Biochemist: The target is a bacterial mitomycin resistance protein: MPPPRPESSRSPLLKLQVLPNVGASVAGDLVRLGILSPAQLKGRDPYRMYDQLCRKDGVRHDPCLIDVFISITEIARGKRAQPWWHFTARRKAALKKRGSASMR

The starting antibody Fv, numbered sequentially along each chain, is: VH: EVQLVESGGGLVQPGGSLRLSCAASGFSISIYAMHWVRQAPGKGLEWVGAIILFLESTNYADSVKGRFTISADTSKNTAYLQMNSLRAEDTAVYYCARDNILSPLSAMDYWGQGTLVTVSS VL: DIQMTQSPSSLSASVGDRVTITCRASQVIENYLAWYQQKPGKAPKLLIYAASYLQSGVPSRFSGSGSGTDFTLTISSLQPEDFATYYCQQYYDFPYTFGQGTKVEIK

Computed backbone of the complex, before any changes:
């Protein structure tokens, strides 16, 4: 079977890996969340994505994965790419607010 | 080497239509944002819109929404600006530019030389 | 929409002068700010991205500073080839917007 073209018509795993912060493992996580292309991140909530993945896997993933999900959902909104750690402070503040006041 | 070449400009009457092309070489438009920016004679730069193919996304300035459409053909590595219902105030040099939005350390780094659109009665 | 206001709209300067151009955003744009140089009849040329990073091939006499809403382009020692119009541009959010431009002329 010859390899597919390198353009956006390739498999979901290859399409997703054009995104920064997304390697093969994170691309697989996104596919398991039903996200098959960068365009399908539009409107997704990175905190809900993390919660759903943790439920599927029965474990609490590294919270830096939330930062990765924030980074790629921001790109899907048309924002400039940033390394995942750019979002760490935002994530920590959001989780603190949810833990202290949230009725989810 | 990176190159962008605009074409398709010309003289058109108000209410008319025109299609501009931006042929790209030295990079793939499929992983860049492709922008259109215009400049009326003696005036400043005005962002017109962009296509981001990997996001299946287009965005437009309010001044052109509903009249202009940006599209692209990856097999020709070319972006297009379809301009309908043209007005005198659309008279400008139209530039295309690439932008790597997948990098925090980038902006519109390569521009074409522009193509003139004149809308006159 | 994010409005970008440049100051001054024009200035006259001599070769060797230090030139400062400012750009203010109507809301916080972090460091998503670029500066372009444009000479008559030519396409704009990127000088500075991310508020302070110099584009490859741009002379070191150009520098950018600022974050949030207030930004500055500085030319430390103006050269004959620097007489041009300069534009700031935010790329924080669509629609992207440019400042109105600053024309730097020979005194």
């Amino acid at each position: 079977m010859p390899p597919p073209r390198p353009e956006s018509s390739r498999s979901p795993l290859l399409k997703l890996q054009v995104l920064p912060n997304v390697g093969a493992s994170v691309a697989g996580d996104l596919v398991r969340l039903g996200i098959l292309s960068p365009a399908q991140l539009k409107g997704r909530d990175p905190y809900r994505m993390y919660d759903q993945l943790c439920r599927k896997d029965g474990v609490r993933h590294d919270p830096c994965l939330i930062d990765v999900f924030i980074s790629i959902t921001e790109i899907a909104r048309g924002k400039r790419a940033q390394p995942w750690w750019h979002f760490t402070a935002r994530r920590k503040a959001a989780l603190k607010k949810r833990g202290s006041a949230s009725m989810r | 080497e990176v190159q962008l070449v605009e074409s398709g400009g010309g003289l058109v009457q108000p209410g008319g239509s025109l299609r501009l092309s931006c042929a790209a070489s030295g990079f793939s438009i499929s992983i860049y944002a492709m922008h259109w920016v215009r400049q009326a004679p003696g005036k400043g730069l005005e962002w017109v819109g962009a296509i981001i193919l990997f996001l299946e996304s287009t965005n437009y300035a309010d001044s052109v929404k509903g009249r202009f459409t940006i599209s692209a053909d990856t097999s020709k590595n070319t972006a297009y600006l379809q301009m309908n219902s043209l007005r005198a105030e659309d008279t400008a040099v139209y530039y295309c530019a690439r932008d790597n939005i997948l990098s925090p350390l980038s902006a519109m780094d390569y521009w074409g030389q522009g193509t003139l659109v004149t809308v006159s009665s | 929409d994010i409005q970008m206001t440049q100051s001054p709209s024009s200035l006259s300067a001599s070769v060797g002068d230090r030139v400062t151009i400012t750009c203010r955003a109507s809301q916080v744009i972090e460091n998503y700010l670029a500066w372009y140089q444009q000479k008559p009849g030519k396409a704009p040329k990127l000088l500075i991205y991310a508020a302070s990073y110099l584009q490859s091939g741009v002379p070191s006499r150009f520098s950018g500073s600022g974050s949030g809403t207030d930004f500055t382009l500085t030319i430390s020692s103006l050269q004959p080839e620097d007489f041009a119009t300069y534009y700031c541009q935010q790329y924080y959010d669509f629609p992207y917007t440019f400042g109105q431009g600053t024309k730097v002329e020979i005194k």

All structures and binding changes here are computed predictions, unconfirmed by measurement.

Is light-chain Y91W bad news for binding?

Structural biologist: Tyr91 rests against target Arg80. Yes, predicted binding suffers. Tryptophan lies against the same arginine, so its larger ring seems to add bulk without a new interaction. The starting design remains the parent, the one we build on.

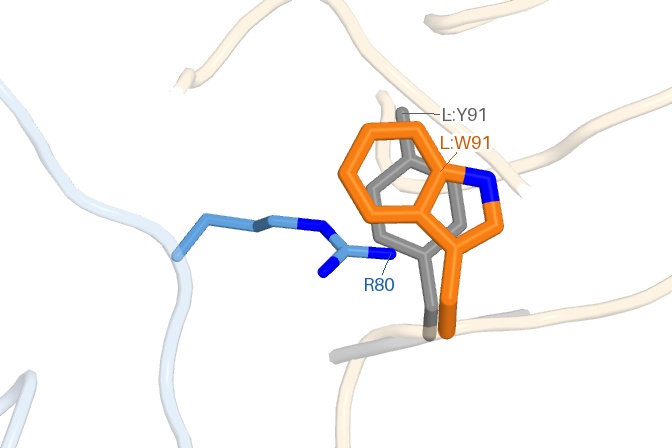
Light-chain Y91W beside target Arg80, with the old side chain gray, the new one orange and the target blue. Each close-up shows one of several predicted models, with close polar atoms joined by dashes; some don't hold up in repeat predictions, and the text doesn't count them.

Biochemist: Do heavy-chain S103K and light-chain Y91D together improve or worsen binding?

Structural biologist: Ser103 only grazes target Arg80 and Ala81, while Tyr91 leans on Arg80. The pair improves predicted binding and becomes the parent. Lys103 stays peripheral, but Asp91 keeps the packing and adds a salt bridge to Arg80. Heavy-chain Ser106 gains a hydrogen bond to that arginine, and Leu102 and Pro104 reach target Leu19 and Pro83, respectively. Charge pairing is a plausible cause, though neither mutation is isolated.

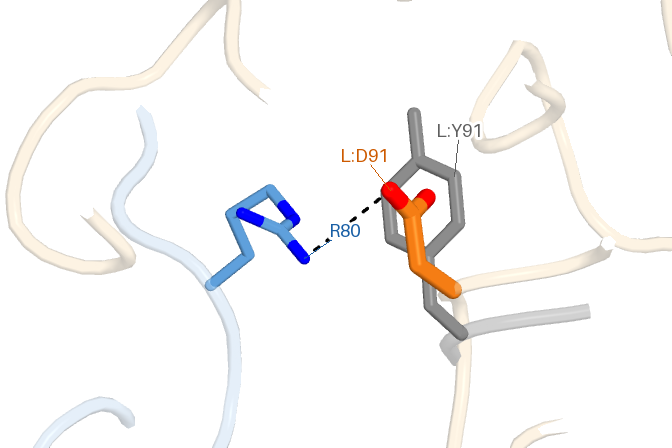
Light-chain Y91D beside target Arg80.

Biochemist: Is light-chain F94M expected to enhance or reduce affinity?

Structural biologist: Phe94 just brushes target Gly78. Expected to do neither, so the parent stays. Methionine finds no lasting partner, and heavy-chain Leu102 loses target Leu19. The ring probably contributes little here.

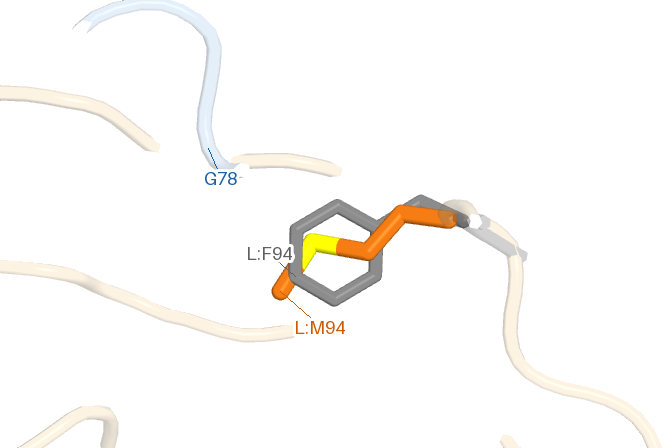
Light-chain F94M near target Gly78.

Biochemist: Frankly, does heavy-chain L102F hurt?

Structural biologist: Leu102 nestles against target Val18, Leu19 and Ile75. Yes, modelled binding weakens. Phenylalanine retains only Ile75, although heavy-chain Phe54 picks up target Val18 and Pro38. A branched side chain may fit this hydrophobic patch better than a flat ring.

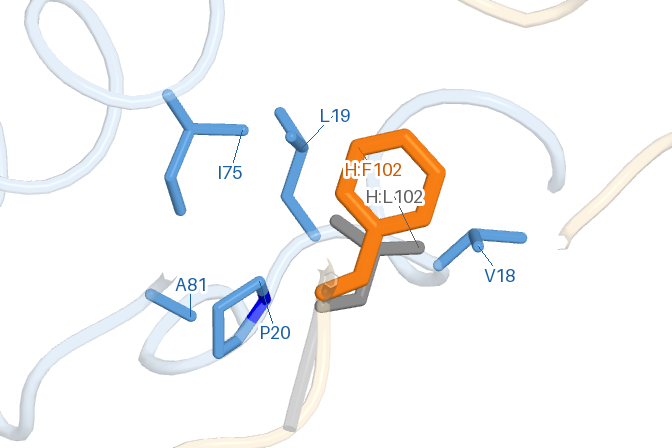
Heavy-chain L102F among target Val18, Leu19, Pro20, Ile75 and Ala81.

Biochemist: Is binding better or worse with heavy-chain F54Y plus light-chain Y96N?

Structural biologist: Phe54 skims target Pro38, Ala39 and Ile75, and Tyr96 hydrogen-bonds to target Arg80. It is predicted to be worse. Tyr54 remains marginal, Asn96 has no stable contact, and light-chain Asp91 loses its packing against Arg80. Asparagine may be too short to reach the arginine, but either mutation could be responsible.

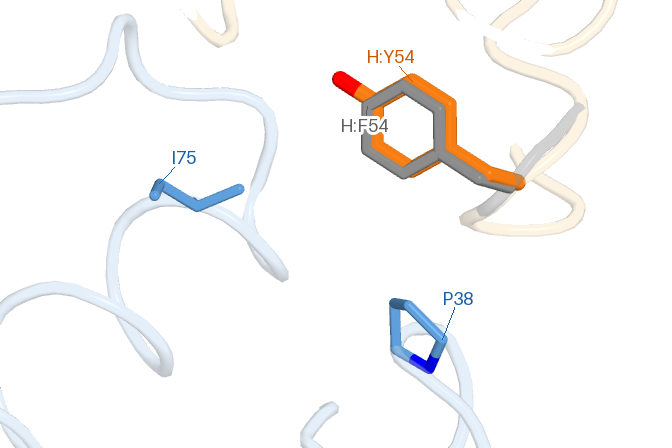
Heavy-chain F54Y near target Pro38 and Ile75.

Biochemist: Should heavy-chain L55G with L102P raise or lower affinity?

Structural biologist: Leu55 sits against target Pro38 and Ala76, and Leu102 against target Val18, Leu19 and Ile75. Expected to lower it sharply. The antibody cannot be placed reliably on the target, so new contacts are unknown. Removing two hydrophobic anchors while changing backbone flexibility could explain that.

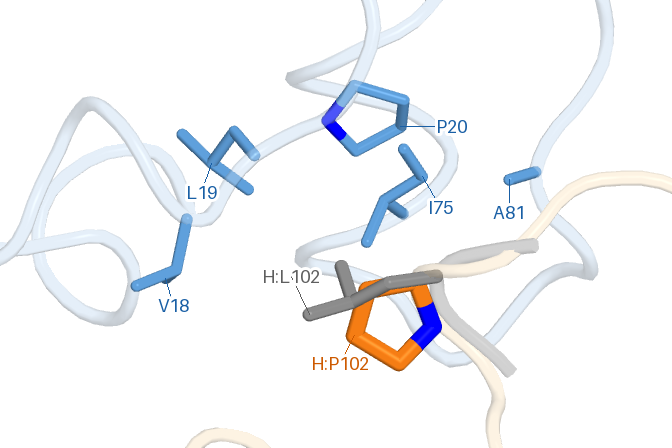
Heavy-chain L102P with target Val18, Leu19, Pro20, Ile75 and Ala81.

Biochemist: Is heavy-chain P104L bad news?

Structural biologist: Pro104 lies along target Ala81, Gln82 and Pro83. Yes, predicted binding drops. Leucine keeps all of these and adds target Pro20, so the contacts don't explain the loss.

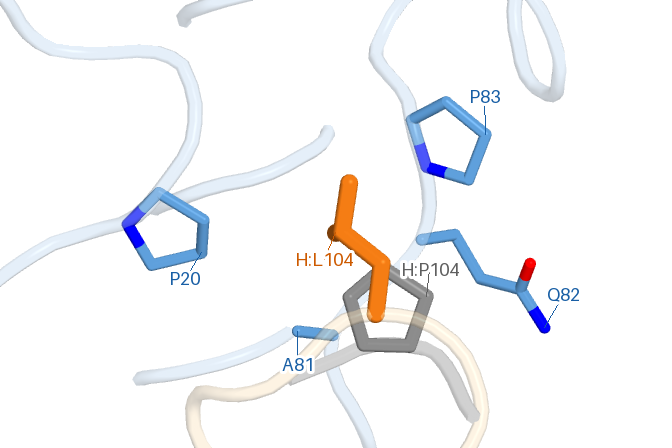
Heavy-chain P104L beside target Pro20, Ala81, Gln82 and Pro83.

Biochemist: Can you tell me whether heavy-chain L55Q improves or worsens binding?

Structural biologist: Leu55 covers target Pro38 and Ala76. The mutation greatly worsens computed binding. Glutamine makes only glancing contact with target Ile75 and Ala76. Its polar amide is probably a poor match for this nonpolar surface, and this time position 55 is the only change.

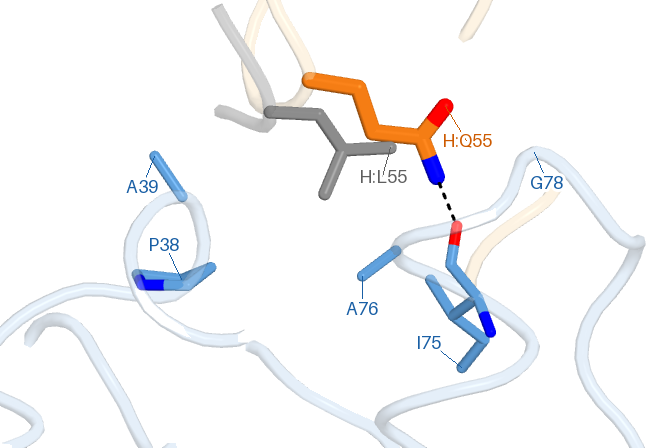
Heavy-chain L55Q among target Pro38, Ala39, Ile75, Ala76 and Gly78.

Biochemist: Is heavy-chain P104A expected to be affinity-enhancing or affinity-reducing?

Structural biologist: This again replaces the proline against target Ala81, Gln82 and Pro83. Expected to be neither, and the parent is kept. Alanine still meets Gln82 and Pro83. Taken with the leucine mutant, that suggests compactness matters more than proline's ring.

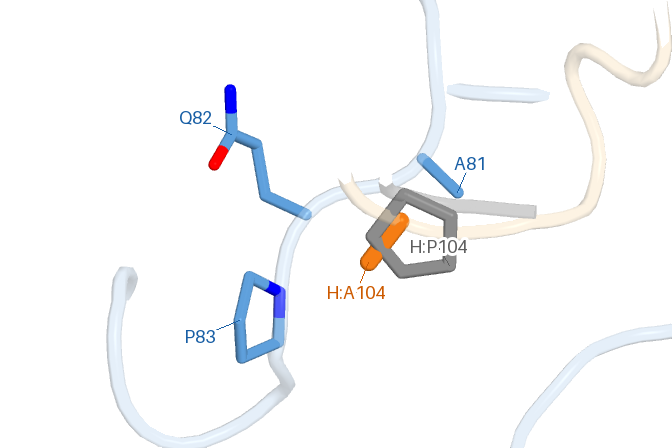
Heavy-chain P104A beside target Ala81, Gln82 and Pro83.

Biochemist: Does binding suffer with heavy-chain F54D?

Structural biologist: Phe54 is at the fringe of target Pro38, Ala39 and Ile75. Yes, it is predicted to suffer. Aspartate contacts target Val18, but heavy-chain Leu55 loses target Pro38, and heavy-chain Leu102 loses target Leu19. A charge here may unsettle the neighboring hydrophobic contacts.

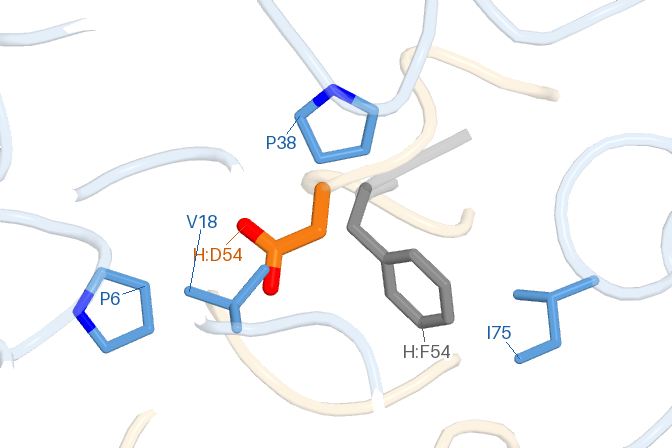
Heavy-chain F54D with target Pro6, Val18, Pro38 and Ile75.

Biochemist: Does heavy-chain E56G strengthen or weaken binding?

Structural biologist: Glu56 rests on target Ala39. The mutation weakens predicted binding. Glycine holds no steady contact, and heavy-chain Leu102 slips off target Leu19, though heavy-chain Phe54 gains target Ile75. Losing the side chain may cost packing and loosen the loop.

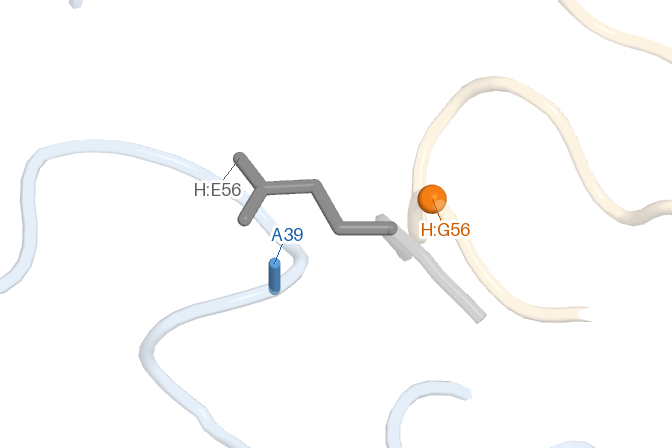
Heavy-chain E56G beside target Ala39.

Biochemist: Which way should affinity move with heavy-chain P104N and light-chain Y96W?

Structural biologist: Pro104 contacts target Ala81 through Pro83, and Tyr96 hydrogen-bonds to target Arg80. It is expected to fall steeply. Asn104 preserves the packing and adds a hydrogen bond to the target Gln82 backbone. Trp96, however, hardly engages Arg80, and heavy-chain Ile101 loses its packing there. I suspect a disturbed arginine site, although a larger residue at 104 could also contribute.

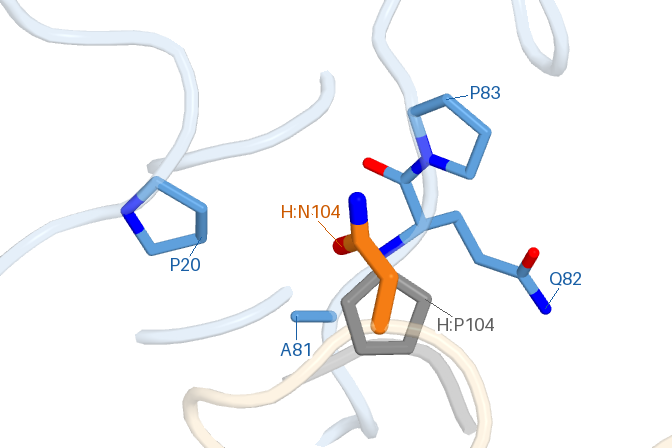
Heavy-chain P104N beside target Pro20, Ala81, Gln82 and Pro83.

Biochemist: Is light-chain Y32E bad news for binding?

Structural biologist: Tyr32 lies against target Arg80 and Gln82, hydrogen-bonding to the latter. No, good news: predicted binding rises, and this mutant becomes the parent. Glutamate keeps a hydrogen bond to Gln82 and forms a salt bridge with Arg80, while heavy-chain Leu102 gains target Pro20. The carboxylate probably helps by complementing the arginine's positive charge while still satisfying the glutamine.

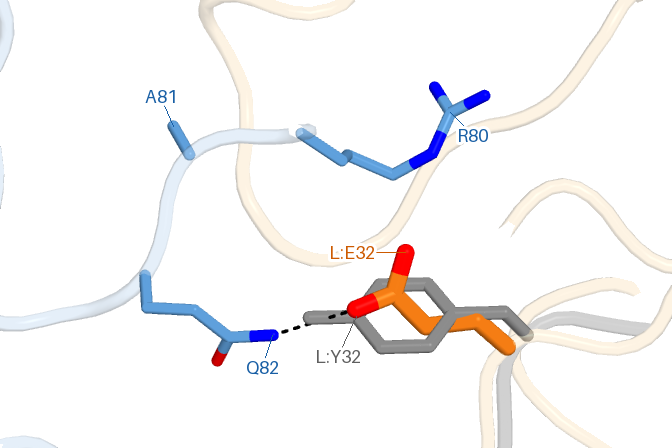
Light-chain Y32E beside target Arg80, Ala81 and Gln82.

Biochemist: Do heavy-chain I101V and light-chain D93Q improve or worsen binding?

Structural biologist: Ile101 presses on target Arg80 and shares a backbone hydrogen bond with target Ala81, while Asp93 forms a salt bridge with target Lys79. They worsen modelled binding. Valine keeps the backbone bond but loses the packing, and neutral glutamine gives up the salt bridge. Either loss could matter.

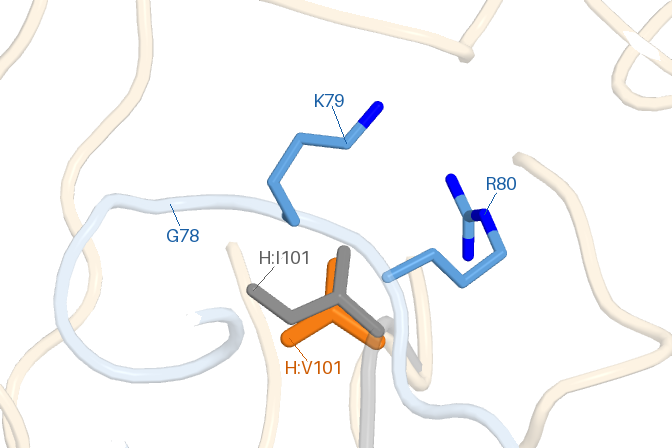
Heavy-chain I101V near target Gly78, Lys79 and Arg80.

Biochemist: On this parent, is heavy-chain L102F expected to enhance or reduce affinity?

Structural biologist: Leu102 now touches target Val18, Leu19 and Pro20. Expected to reduce it. Phenylalanine trades these for target Ile75, and heavy-chain Phe54 again picks up target Val18 and Pro38. The same result on both parents supports a preference for leucine's shape.

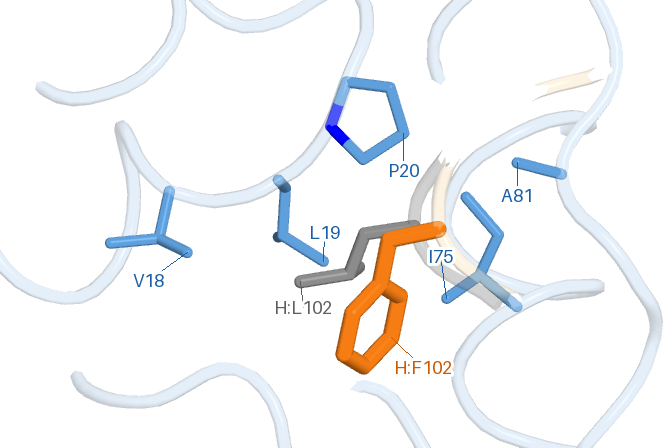
Heavy-chain L102F among target Val18, Leu19, Pro20, Ile75 and Ala81.

Biochemist: Plainly, do heavy-chain I52H and L102S hurt?

Structural biologist: Ile52 scarcely reaches target Gly78, while Leu102 covers target Val18 through Pro20. Yes, predicted binding suffers badly, and no trustworthy arrangement of the complex emerges. Small, polar serine probably cannot replace leucine on that patch, though the histidine may share the blame.

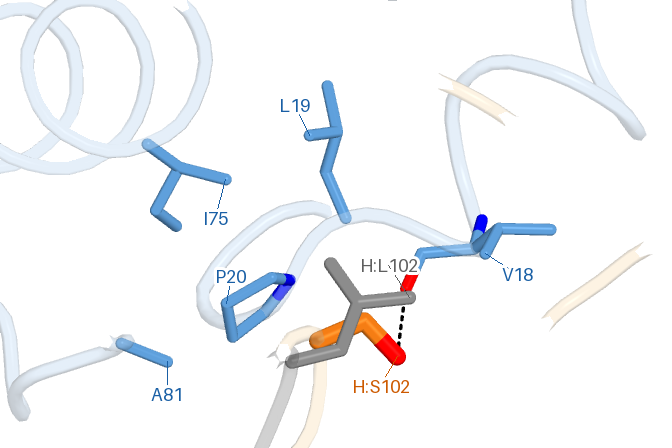
Heavy-chain L102S with target Val18, Leu19, Pro20, Ile75 and Ala81.

Biochemist: Is binding better or worse with light-chain D91W and F94W?

Structural biologist: Asp91 packs and pairs its charge with target Arg80, and Phe94 now rests on target Gly78. Computed binding is worse. Trp91 keeps the packing without the salt bridge, and Trp94 only grazes target Arg77 and Gly78. Target Lys79 switches its salt bridge from light-chain Asp93 to light-chain Glu32, which loses its bond to target Gln82. Weaker charge pairing is a likely factor, though both rings also add bulk.

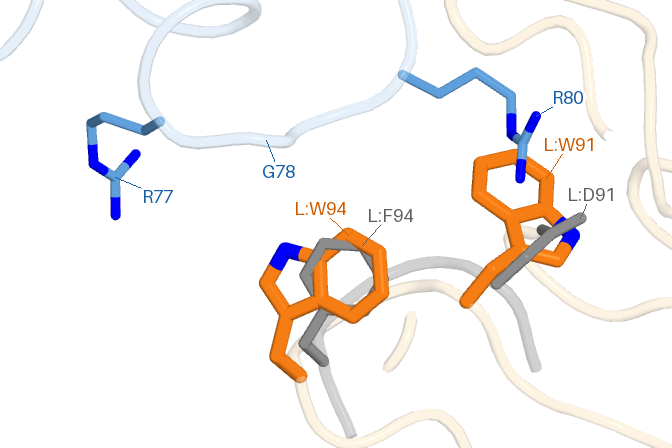
Light-chain D91W and F94W near target Arg77, Gly78 and Arg80.

Biochemist: Should heavy-chain L55P with S106G raise or lower affinity?

Structural biologist: Leu55 sits on target Pro38 and Ala76, and Ser106 hydrogen-bonds to target Arg80. Expected to lower it greatly. Proline keeps leucine's partners and adds target Ala39 and Lys42, while glycine bonds to Arg80 through its backbone. Neighboring residues both gain and lose contacts, which leaves so large a drop unexplained. Altered loop geometry is one possibility.

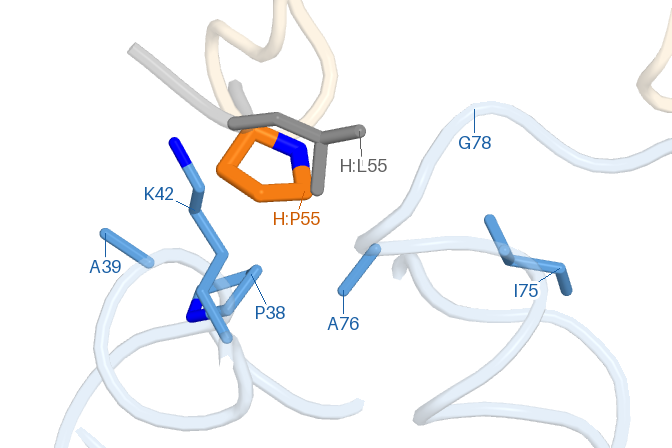
Heavy-chain L55P among target Pro38, Ala39, Lys42 and Ala76.

Biochemist: Which design comes out best overall?

Structural biologist: The last parent, carrying heavy-chain S103K and light-chain Y32E and Y91D. It is predicted to bind far better than the starting design, with a confidently modelled interface: VH: EVQLVESGGGLVQPGGSLRLSCAASGFSISIYAMHWVRQAPGKGLEWVGAIILFLESTNYADSVKGRFTISADTSKNTAYLQMNSLRAEDTAVYYCARDNILKPLSAMDYWGQGTLVTVSS VL: DIQMTQSPSSLSASVGDRVTITCRASQVIENELAWYQQKPGKAPKLLIYAASYLQSGVPSRFSGSGSGTDFTLTISSLQPEDFATYYCQQDYDFPYTFGQGTKVEIK

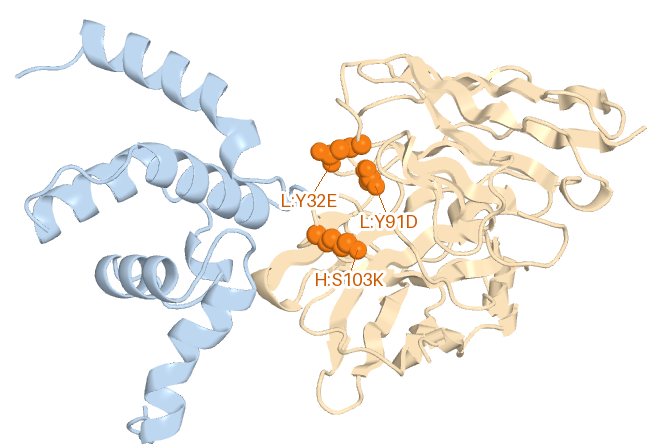
The final complex, with the target pale blue, the antibody pale orange and side chains that differ from the start as orange spheres.

Biochemist: So what does this target want from a binder?

Structural biologist: The predictions favor an acidic surround for target Arg80: salt bridges from heavy-chain Asp99 and light-chain Glu32 and Asp91, hydrogen bonds from heavy-chain Ser106 and light-chain Tyr96, and packing from heavy-chain Ile101. Next door, target Lys79 pairs with light-chain Asp93.

They also favor leucines on the nonpolar patches, with heavy-chain Leu55 against target Pro38 and Ala76, and heavy-chain Leu102 against target Val18 through Pro20. Heavy-chain Phe54 and Glu56 are worth keeping. Heavy-chain position 104 suits compact proline or alanine, and light-chain position 94 tolerates methionine.

They argue against tryptophan around the arginine, a ring at heavy-chain 102, and polar replacements for either leucine. Glycine or proline at those leucine positions also looks risky, although that evidence comes only from double mutants.